Scientist: The target is the molybdopterin synthase sulfur carrier subunit from Caldisericota, and the binder is an antibody Fv.

Target sequence: MKLKVYGLFREKSGIEEVELAGANFLEILENLIKKAPMLKSDVFDENIKLKENVYLLNGRNINLLEGIETQVKDGDTITVFPIITGG

Starting design: VH: QVQLVQSGAEVKKPGASVKVSCKASGYSSFLHLDHWVRQAPGQGLEWMGRINELHDQIKYAPRLQDRVTMTRDTSTSTVYMELSSLRSEDTAVYYCARDLRATPEPRYYWGQGTTVTVSS VL: DVVMTQSPLSLPVTLGQPASISCKSSQSLVDSDGDTLLNWFQQRPGQSPRRLIYEASNRASGVPDRFSGSGSGTDFTLKISRVEAEDVGVYYCMQSLELPYTFGQGTRLEIK

Computed backbone of the complex, before any changes:
């Protein structure tokens, strides 16, 4: 899968785009953190819950899908960037 | 499947220290918390602390924080708990537990327990 | 610290009959995402604990459907619809919302 990184996450990681393996969003994000460890606290909180950011599968927010369990396949494009906190 | 295998039973004198190990197998992700929990004979469970590898963070129960040290060796998938200045009331079975919260189905695994006996 | 109070502490049950265990917390166990961080563990004689229920009502993998959890806020219940011989042991609730994590005192279930 192709993963695109924007905003502060791109600035912190130096990654614009990367190929990652995984069958679902959880596995993709886990592999992102292996590649870019500086993002670990931006993606998961200290209880290992997914923090509120923008996570897109082919342009669709995963909150409108199955969340972190959303399945992914070869040829999919994943997009990750921070959100302005709205509580 | 995840397995947690702990080091063997220990007999100690008051004032000594004990270090218990817990080796994990069958899981390669860093998306977990490792806990230490103890159980005195005939008593309930007491949480001692947790290790968060993802955030490089260790938290201790306030009652034990002056005497407990928890460490991790990532290369061997092993976590350690060391309890110093042992007293007879530290006689207990010590458990490690692994809390997999980020998986689609959260999982919670326990080691077999390590008996520590502090005899005066 | 969050105090977890279980009742009863001793629960003799006739084989095949239902059992019910109460757990009350000194404060709400609902986190900022609306999840209730209450767990139930079973410890059979001579064994390590195993988790039965997470988030107050979700059965862990491999746990028989005769076990169910309910409740919200501060009041929680573990139910066994038909007690079997293998259910003998001590049952603990545990909150995982606030450090230090804390357990109830345990409920000893025995077949009478």
């Amino acid at each position: 899968m192709k993963l695109k990184v924007y905003g502060l996450f791109r600035e912190k990681s130096g990654i614009e785009e990367v190929e990652l393996a995984g069958a679902n969003f959880l596995e993709i994000l886990e592999n992102l953190i292996k590649k870019a460890p500086m993002l670990k606290s931006d993606v998961f909180d200290e209880n290992i819950k997914l923090k509120e950011n923008v996570y897109l599968l082919n342009g669709r927010n995963i909150n409108l899908l199955e969340g972190i369990e959303t399945q992914v396949k070869d040829g999919d494009t994943i997009t990750v960037f921070p959100i302005i906190t709205g509580g | 499947q995840v397995q947690l295998v702990q080091s063997g039973a220990e007999v100690k004198k008051p004032g000594a220290s004990v270090k218990v190990s817990c080796k994990a197998s069958g899981y390669s992700s860093f998306l977990h918390l490792d806990h230490w929990v103890r159980q005195a004979p005939g008593q309930g469970l007491e949480w001692m602390g947790r290790i968060n590898e993802l955030h490089d963070q260790i938290k201790y129960a306030p009652r034990l924080q002056d005497r407990v040290t928890m460490t991790r060796d990532t290369s061997t998938s092993t976590v350690y708990m060391e309890l110093s200045s042992l007293r007879s009331e530290d006689t207990a079975v010590y458990y490690c537990a692994r809390d997999l919260r980020a998986t689609p189905e959260p999982r919670y695994y326990w080691g077999q327990g390590t008996t520590v006996t502090v005899s005066s | 610290d969050v105090v977890m109070t279980q009742s009863p502490l001793s629960l003799p049950v006739t084989l095949g009959q239902p059992a019910s265990i109460s757990c009350k917390s000194s404060q709400s166990l609902v986190d900022s995402d609306g999840d209730t961080l209450l767990n139930w563990f079973q410890q059979r004689p001579g064994q390590s604990p195993r988790r039965l229920i997470y988030e107050a009502s979700n059965r862990a993998s491999g746990v028989p459907d005769r076990f169910s959890g309910s409740g919200s806020g501060t009041d929680f219940t573990l139910k066994i619809s038909r007690v079997e011989a293998e259910d003998v042991g001590v049952y603990y609730c545990m909150q995982s919302l606030e450090l230090p994590y804390t357990f109830g005192q345990g409920t000893r279930l025995e077949i009478k």

How does this design sit?

Colleague: The structures and binding effects here all come from computation, not experiment. Numbering runs sequentially along each chain. VH F30, L31, L33 and L54 cover a patch that includes target I33, F44 and I48. VH R50, N52, H55, Q57 and R101 form hydrogen bonds along the target's F44 to N47 loop segment, while VL D31, D33 and D35 form salt bridges with target K49.

Scientist: Taking that as the working design, what do VH S29I and L54V do?

Colleague: The modelled interaction gets weaker. Originally, VH S29 hydrogen-bonds to target E30, and VH L54 rests against target K40 and F44. The mutant has no reliable pose, so contacts cannot show which substitution matters.

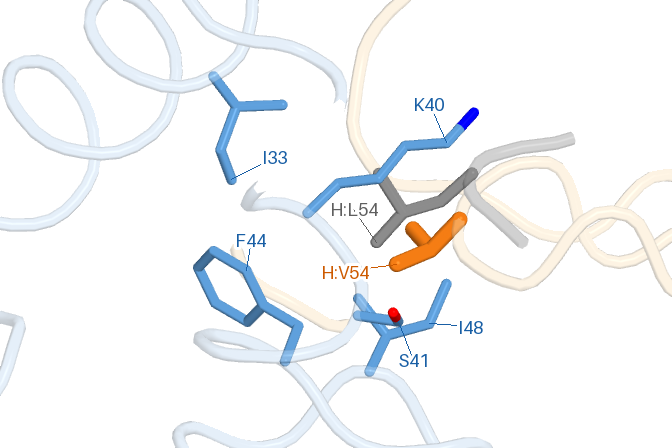
VH L54V near target K40, F44 and I48, with the old side chain gray, the new one orange and target residues blue. Each close-up shows one of several predicted models, with close polar atoms joined by dashes; the discussion ignores those that don't recur across predictions.

Scientist: What about VH L54E with VL D31Q?

Colleague: Predicted binding is much weaker. The placement is uncertain, but a charge replacing leucine beside target F44 may be costly, and VL Q31 cannot keep the salt bridge to target K49.

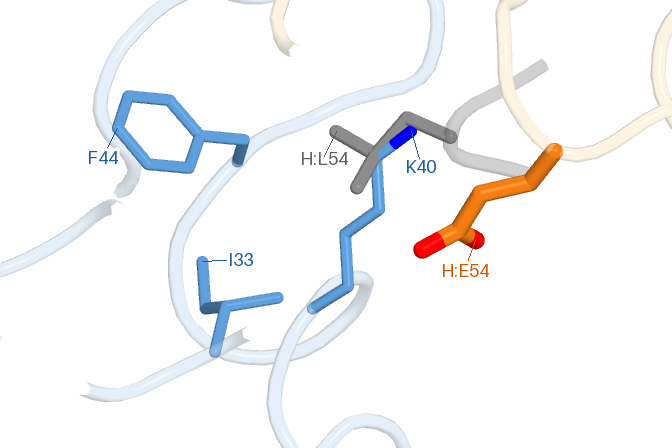
VH L54E beside target I33, K40 and F44.

Scientist: And VH H55R with VH R101H?

Colleague: That pair weakens the modelled interaction. VH R55 keeps histidine's hydrogen bond to the target F44 backbone but loses those to target S41 and D45. VH H101 lies against target K49 instead of bonding to N47. The thinner hydrogen-bond network may explain the decline.

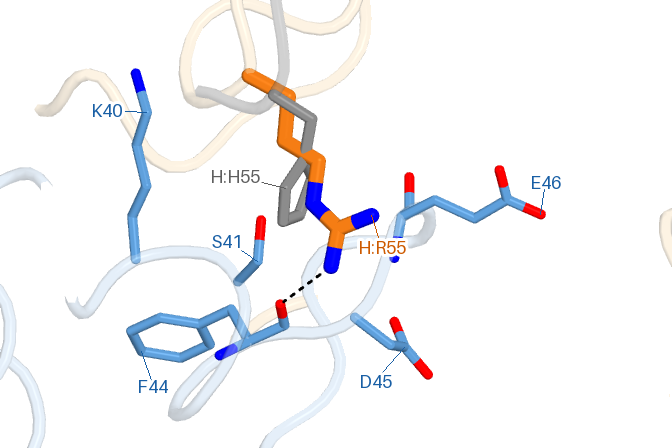
VH H55R with target S41, F44, D45 and E46.

Scientist: What does VL D31Q do alone?

Colleague: The modelled interaction is about unchanged. Glutamine only grazes target N47 and K49, giving up the salt bridge, while VH D56 gains one with target K40. This points to VH L54E as the likely problem in the earlier pair.

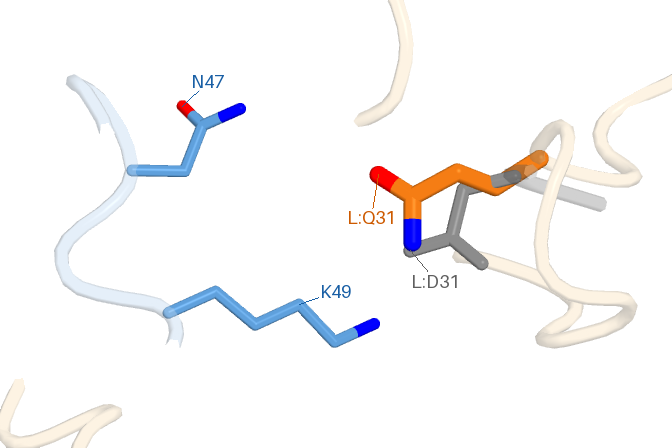
VL D31Q near target N47 and K49.

Scientist: How about VH E53L?

Colleague: Predicted binding stays level. Neither glutamate nor leucine makes a lasting target contact from this CDR-H2 position, and the starting sequence remains the working design.

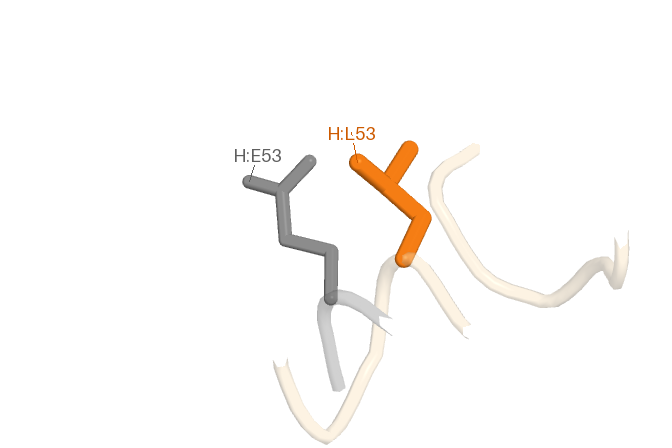
VH E53L, with no target residue close enough to draw.

Scientist: And VH N52Y with VH A102V?

Colleague: The modelled interaction becomes far weaker. VH N52 originally bonds to the target E46 backbone, and VH A102 brushes target L26 and I48. Larger side chains may crowd these sites, though the mutant cannot be placed with confidence.

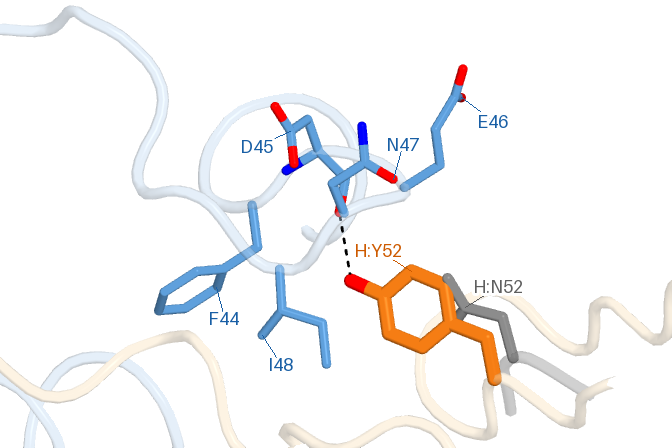
VH N52Y beside the target loop from F44 to I48.

Scientist: What happens with VL S96D?

Colleague: The modelled interaction gets stronger, and this mutant becomes the working design. Neither serine nor aspartate at this CDR-L3 position steadily touches the target, so contacts do not explain the gain.

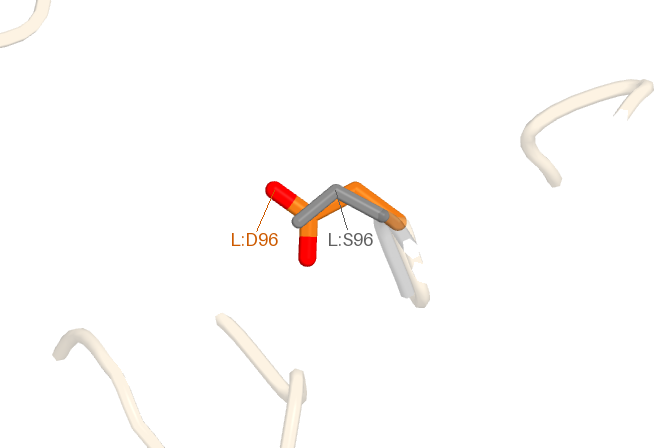
VL S96D, with no target residue within drawing distance.

Scientist: What about VH P104R in CDR-H3?

Colleague: There is little change in predicted binding. Proline's packing against target E69 gives way to a hydrogen bond from the arginine's backbone to the same residue, apparently an even trade. Proline stays.

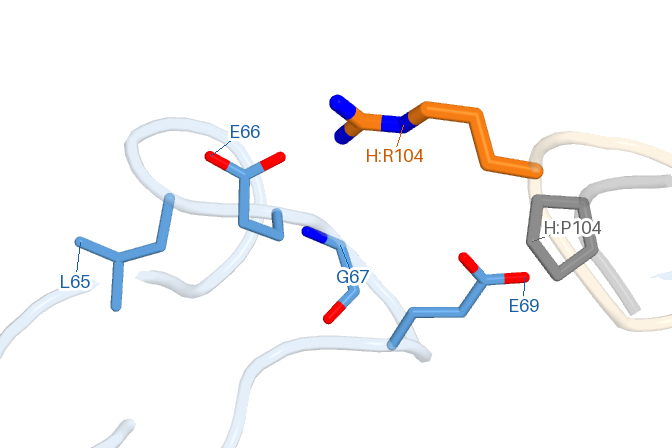
VH P104R near target L65, E66, G67 and E69.

Scientist: And VH N52G?

Colleague: It makes the modelled interaction weaker. Glycine loses asparagine's bond to the target E46 backbone and its packing against target I48, and nearby VH L54 slips off target F44. Asparagine probably helps position CDR-H2 as well as making its own contacts.

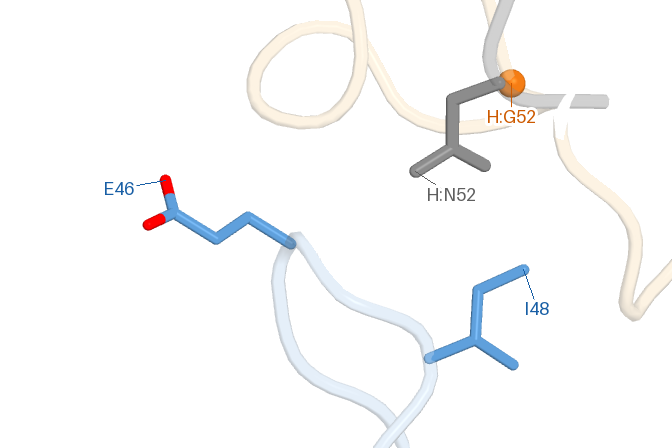
VH N52G beside target E46 and I48.

Scientist: How does VH R101Y with VL D33K fare?

Colleague: Predicted binding weakens. The tyrosine leans on target K49, giving up arginine's hydrogen bond to target N47. VL K33 trades the salt bridge with target K49 for one with D45 and a bond to the target L50 backbone. These new contacts apparently do not compensate, though the substitutions' effects cannot be separated.

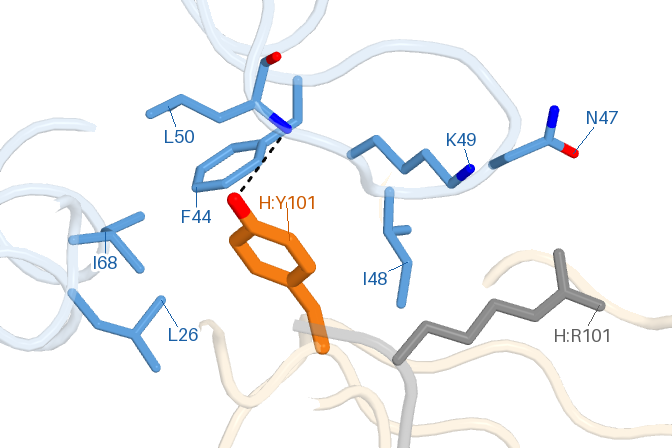
VH R101Y with nearby target residues, including N47, I48 and K49.

Scientist: And VL D35M with VL Y101Q?

Colleague: The modelled interaction holds steady, and neither is kept. The mutant loses VL D35's salt bridge to target K49 and VL Y101's faint contact with target N47. The neighbouring VL aspartates may be enough for that lysine.

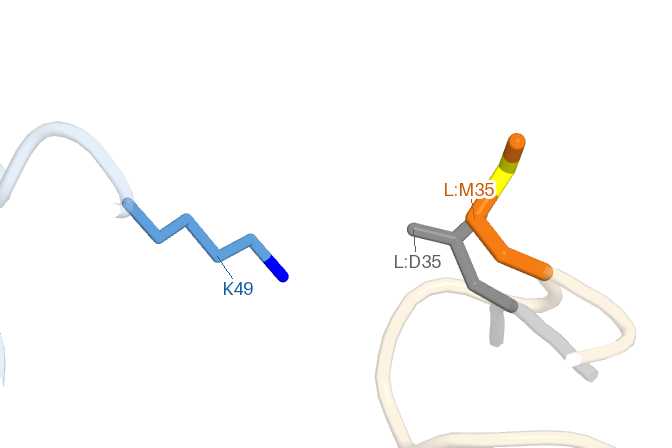
VL D35M near target K49.

Scientist: What about VH F30I with VH Y108H?

Colleague: Together they strengthen the modelled interaction, and both join the working design. Phenylalanine lies across target E30, I33 and K34, whereas the smaller isoleucine settles against E30 and bonds to it through its own backbone. VH L54 also reaches target I48. VH position 108 has no stable target contact either way, but an indirect contribution remains possible.

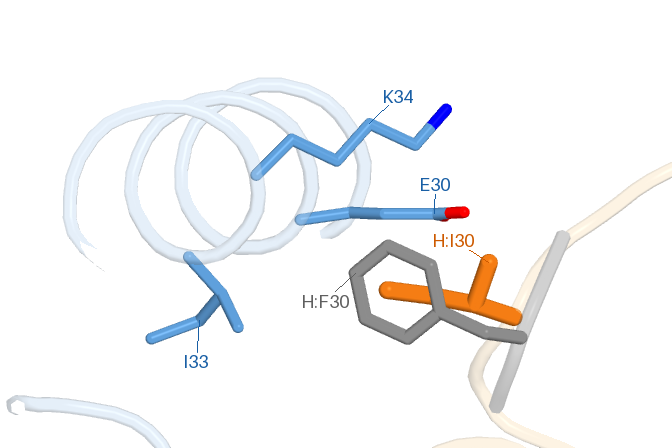
VH F30I beside target E30, I33 and K34.

Scientist: What does VL D33N do?

Colleague: Predicted binding is much the same, so aspartate stays. Asparagine drops the salt bridge to target K49, but VL E55 forms one, which may compensate.

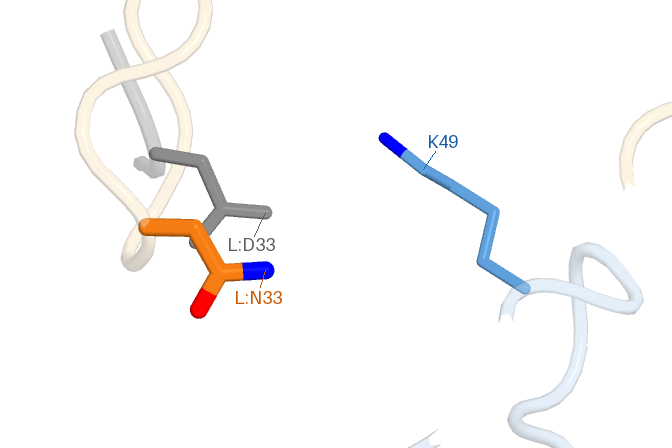
VL D33N near target K49.

Scientist: And VH H55F together with VH P104R?

Colleague: The modelled interaction grows stronger, making this the working design. VH F55 gives up histidine's bonds to the target backbone and lies against target K40, S41, F44 and D45. VH R104 leaves proline's contact with target E69 and bonds to the backbone of target I62, N63 and L65, whose carbonyls plausibly suit its positive charge. VH R107 gains a salt bridge with target E69. Since VH P104R alone is neutral in an earlier design, any benefit from it may depend on the other substitutions.

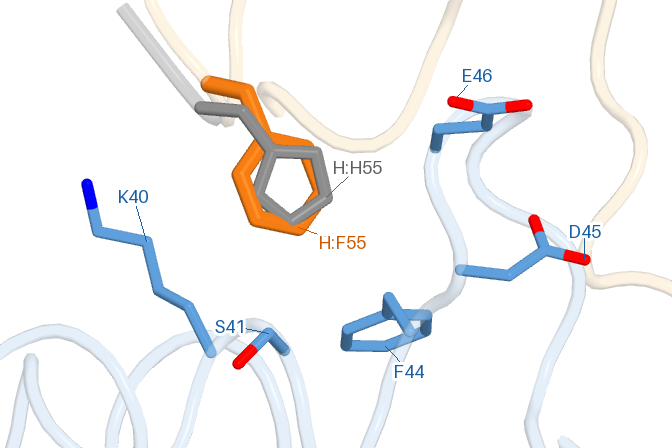
VH H55F with target K40, S41, F44, D45 and E46.

Scientist: How about VH R50Y with VH N52L?

Colleague: This mutant's modelled interaction is weaker. Tyrosine loses arginine's hydrogen bond to target N47. Leucine touches target E46 and I48 but cannot reproduce asparagine's bond to the backbone. Packing seems a poor replacement for polar contacts here.

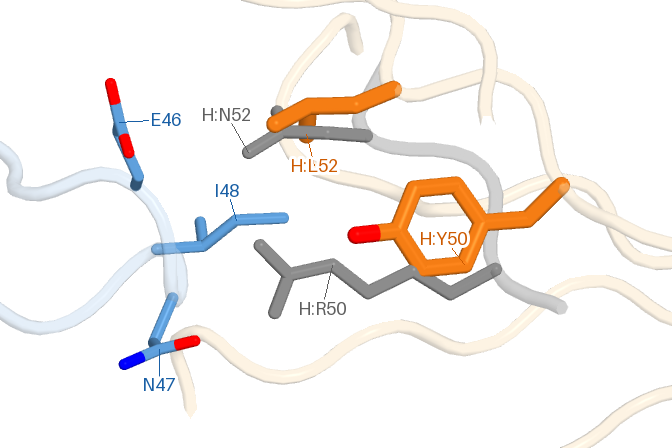
VH N52L and R50Y beside target E46, N47 and I48.

Scientist: What does VL D33N do in this working design?

Colleague: It leaves predicted binding essentially unchanged and is not kept. VL D33 already lacks a steady target contact here, and asparagine adds none.

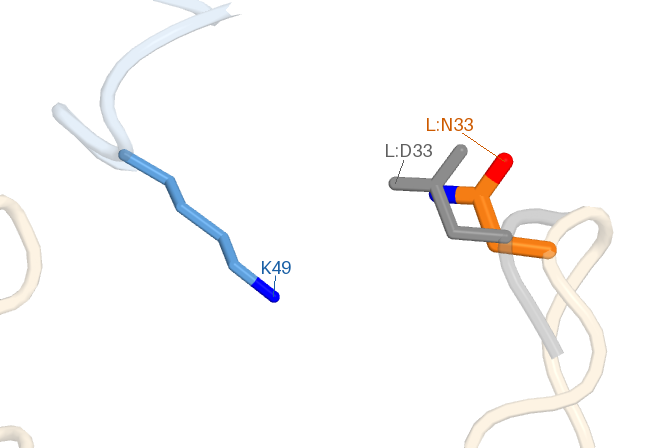
VL D33N shown with target K49.

Scientist: And VH T103V with VH R107K?

Colleague: The modelled interaction is comparable, so the working design stands. Valine, similar in shape to threonine, preserves the packing against target I68 and E69. Lysine loses arginine's salt bridge to target E69, suggesting that bridge is dispensable.

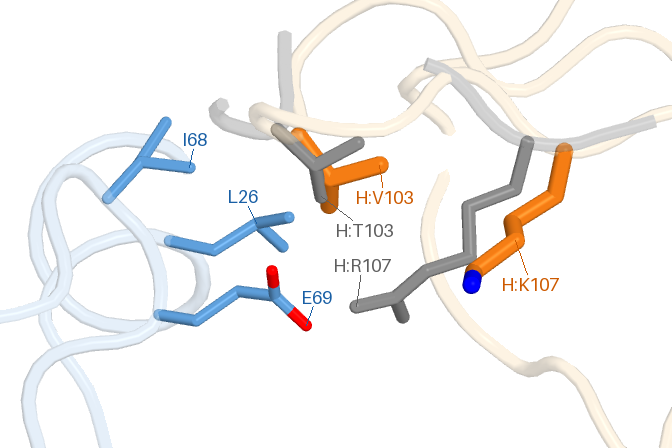
VH T103V and R107K near target L26, I68 and E69.

Scientist: What about VH R50Y with VH R101F?

Colleague: The modelled interaction weakens. Tyrosine again loses the bond to target N47, and phenylalanine rests on target I48 where arginine touches N47. The backbone hydrogen bond between VH A102 and target I48 also disappears, so the pair may loosen the hold on this loop.

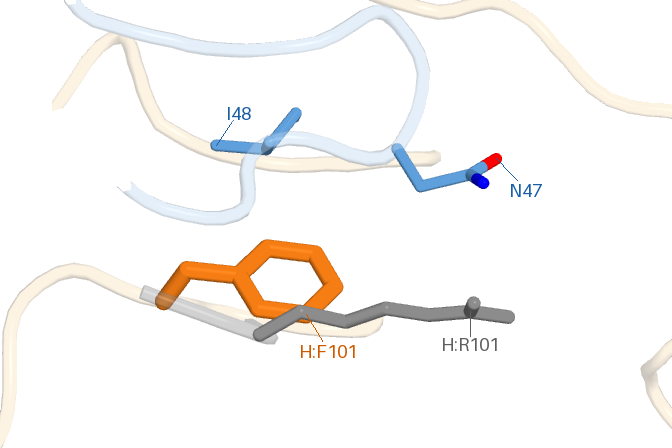
VH R101F near target N47 and I48, with the old binder laid onto the new pose.

Scientist: Which design comes out best overall?

Colleague: The one carrying VH F30I, H55F, P104R and Y108H with VL S96D. Its modelled interaction is much stronger than the starting design's, with moderate confidence in the predicted interface.

Final design: VH: QVQLVQSGAEVKKPGASVKVSCKASGYSSILHLDHWVRQAPGQGLEWMGRINELFDQIKYAPRLQDRVTMTRDTSTSTVYMELSSLRSEDTAVYYCARDLRATREPRHYWGQGTTVTVSS VL: DVVMTQSPLSLPVTLGQPASISCKSSQSLVDSDGDTLLNWFQQRPGQSPRRLIYEASNRASGVPDRFSGSGSGTDFTLKISRVEAEDVGVYYCMQDLELPYTFGQGTRLEIK

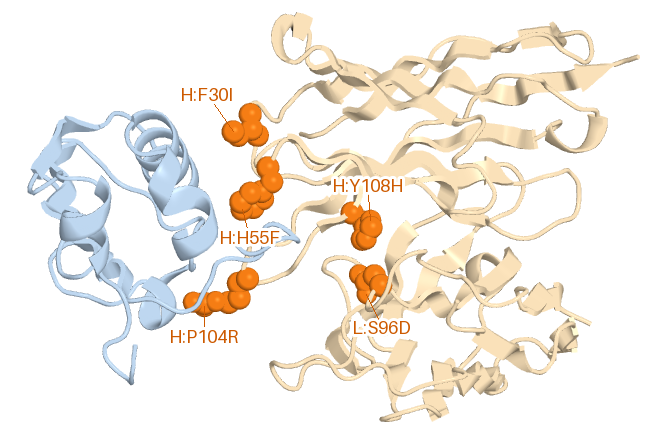
The final complex, with the target pale blue, the binder pale orange and side chains that differ from the start as orange spheres.

Scientist: So what does this target want from a binder?

Colleague: The predictions favor polar contacts with target E46 and N47 beside hydrophobic packing on target F44 and I48. That means arginine at VH 50 and 101, asparagine at VH 52, and leucine at VH 54, supported by the unvaried VH L31 and L33. They also favor VH I30 against target E30, aromatic VH F55 near target K40 and S41, and VH R104 reaching the target backbone around N63, though most of this evidence comes from paired substitutions. VL D96 helps without a clear contact, and target K49 keeps an acidic VL partner, although no single aspartate appears essential.

The predictions argue against removing or enlarging the VH N52 side chain, shortening or charging VH L54, and putting aromatic rings in place of VH R50 or R101. Of those, only VH N52G is seen in isolation.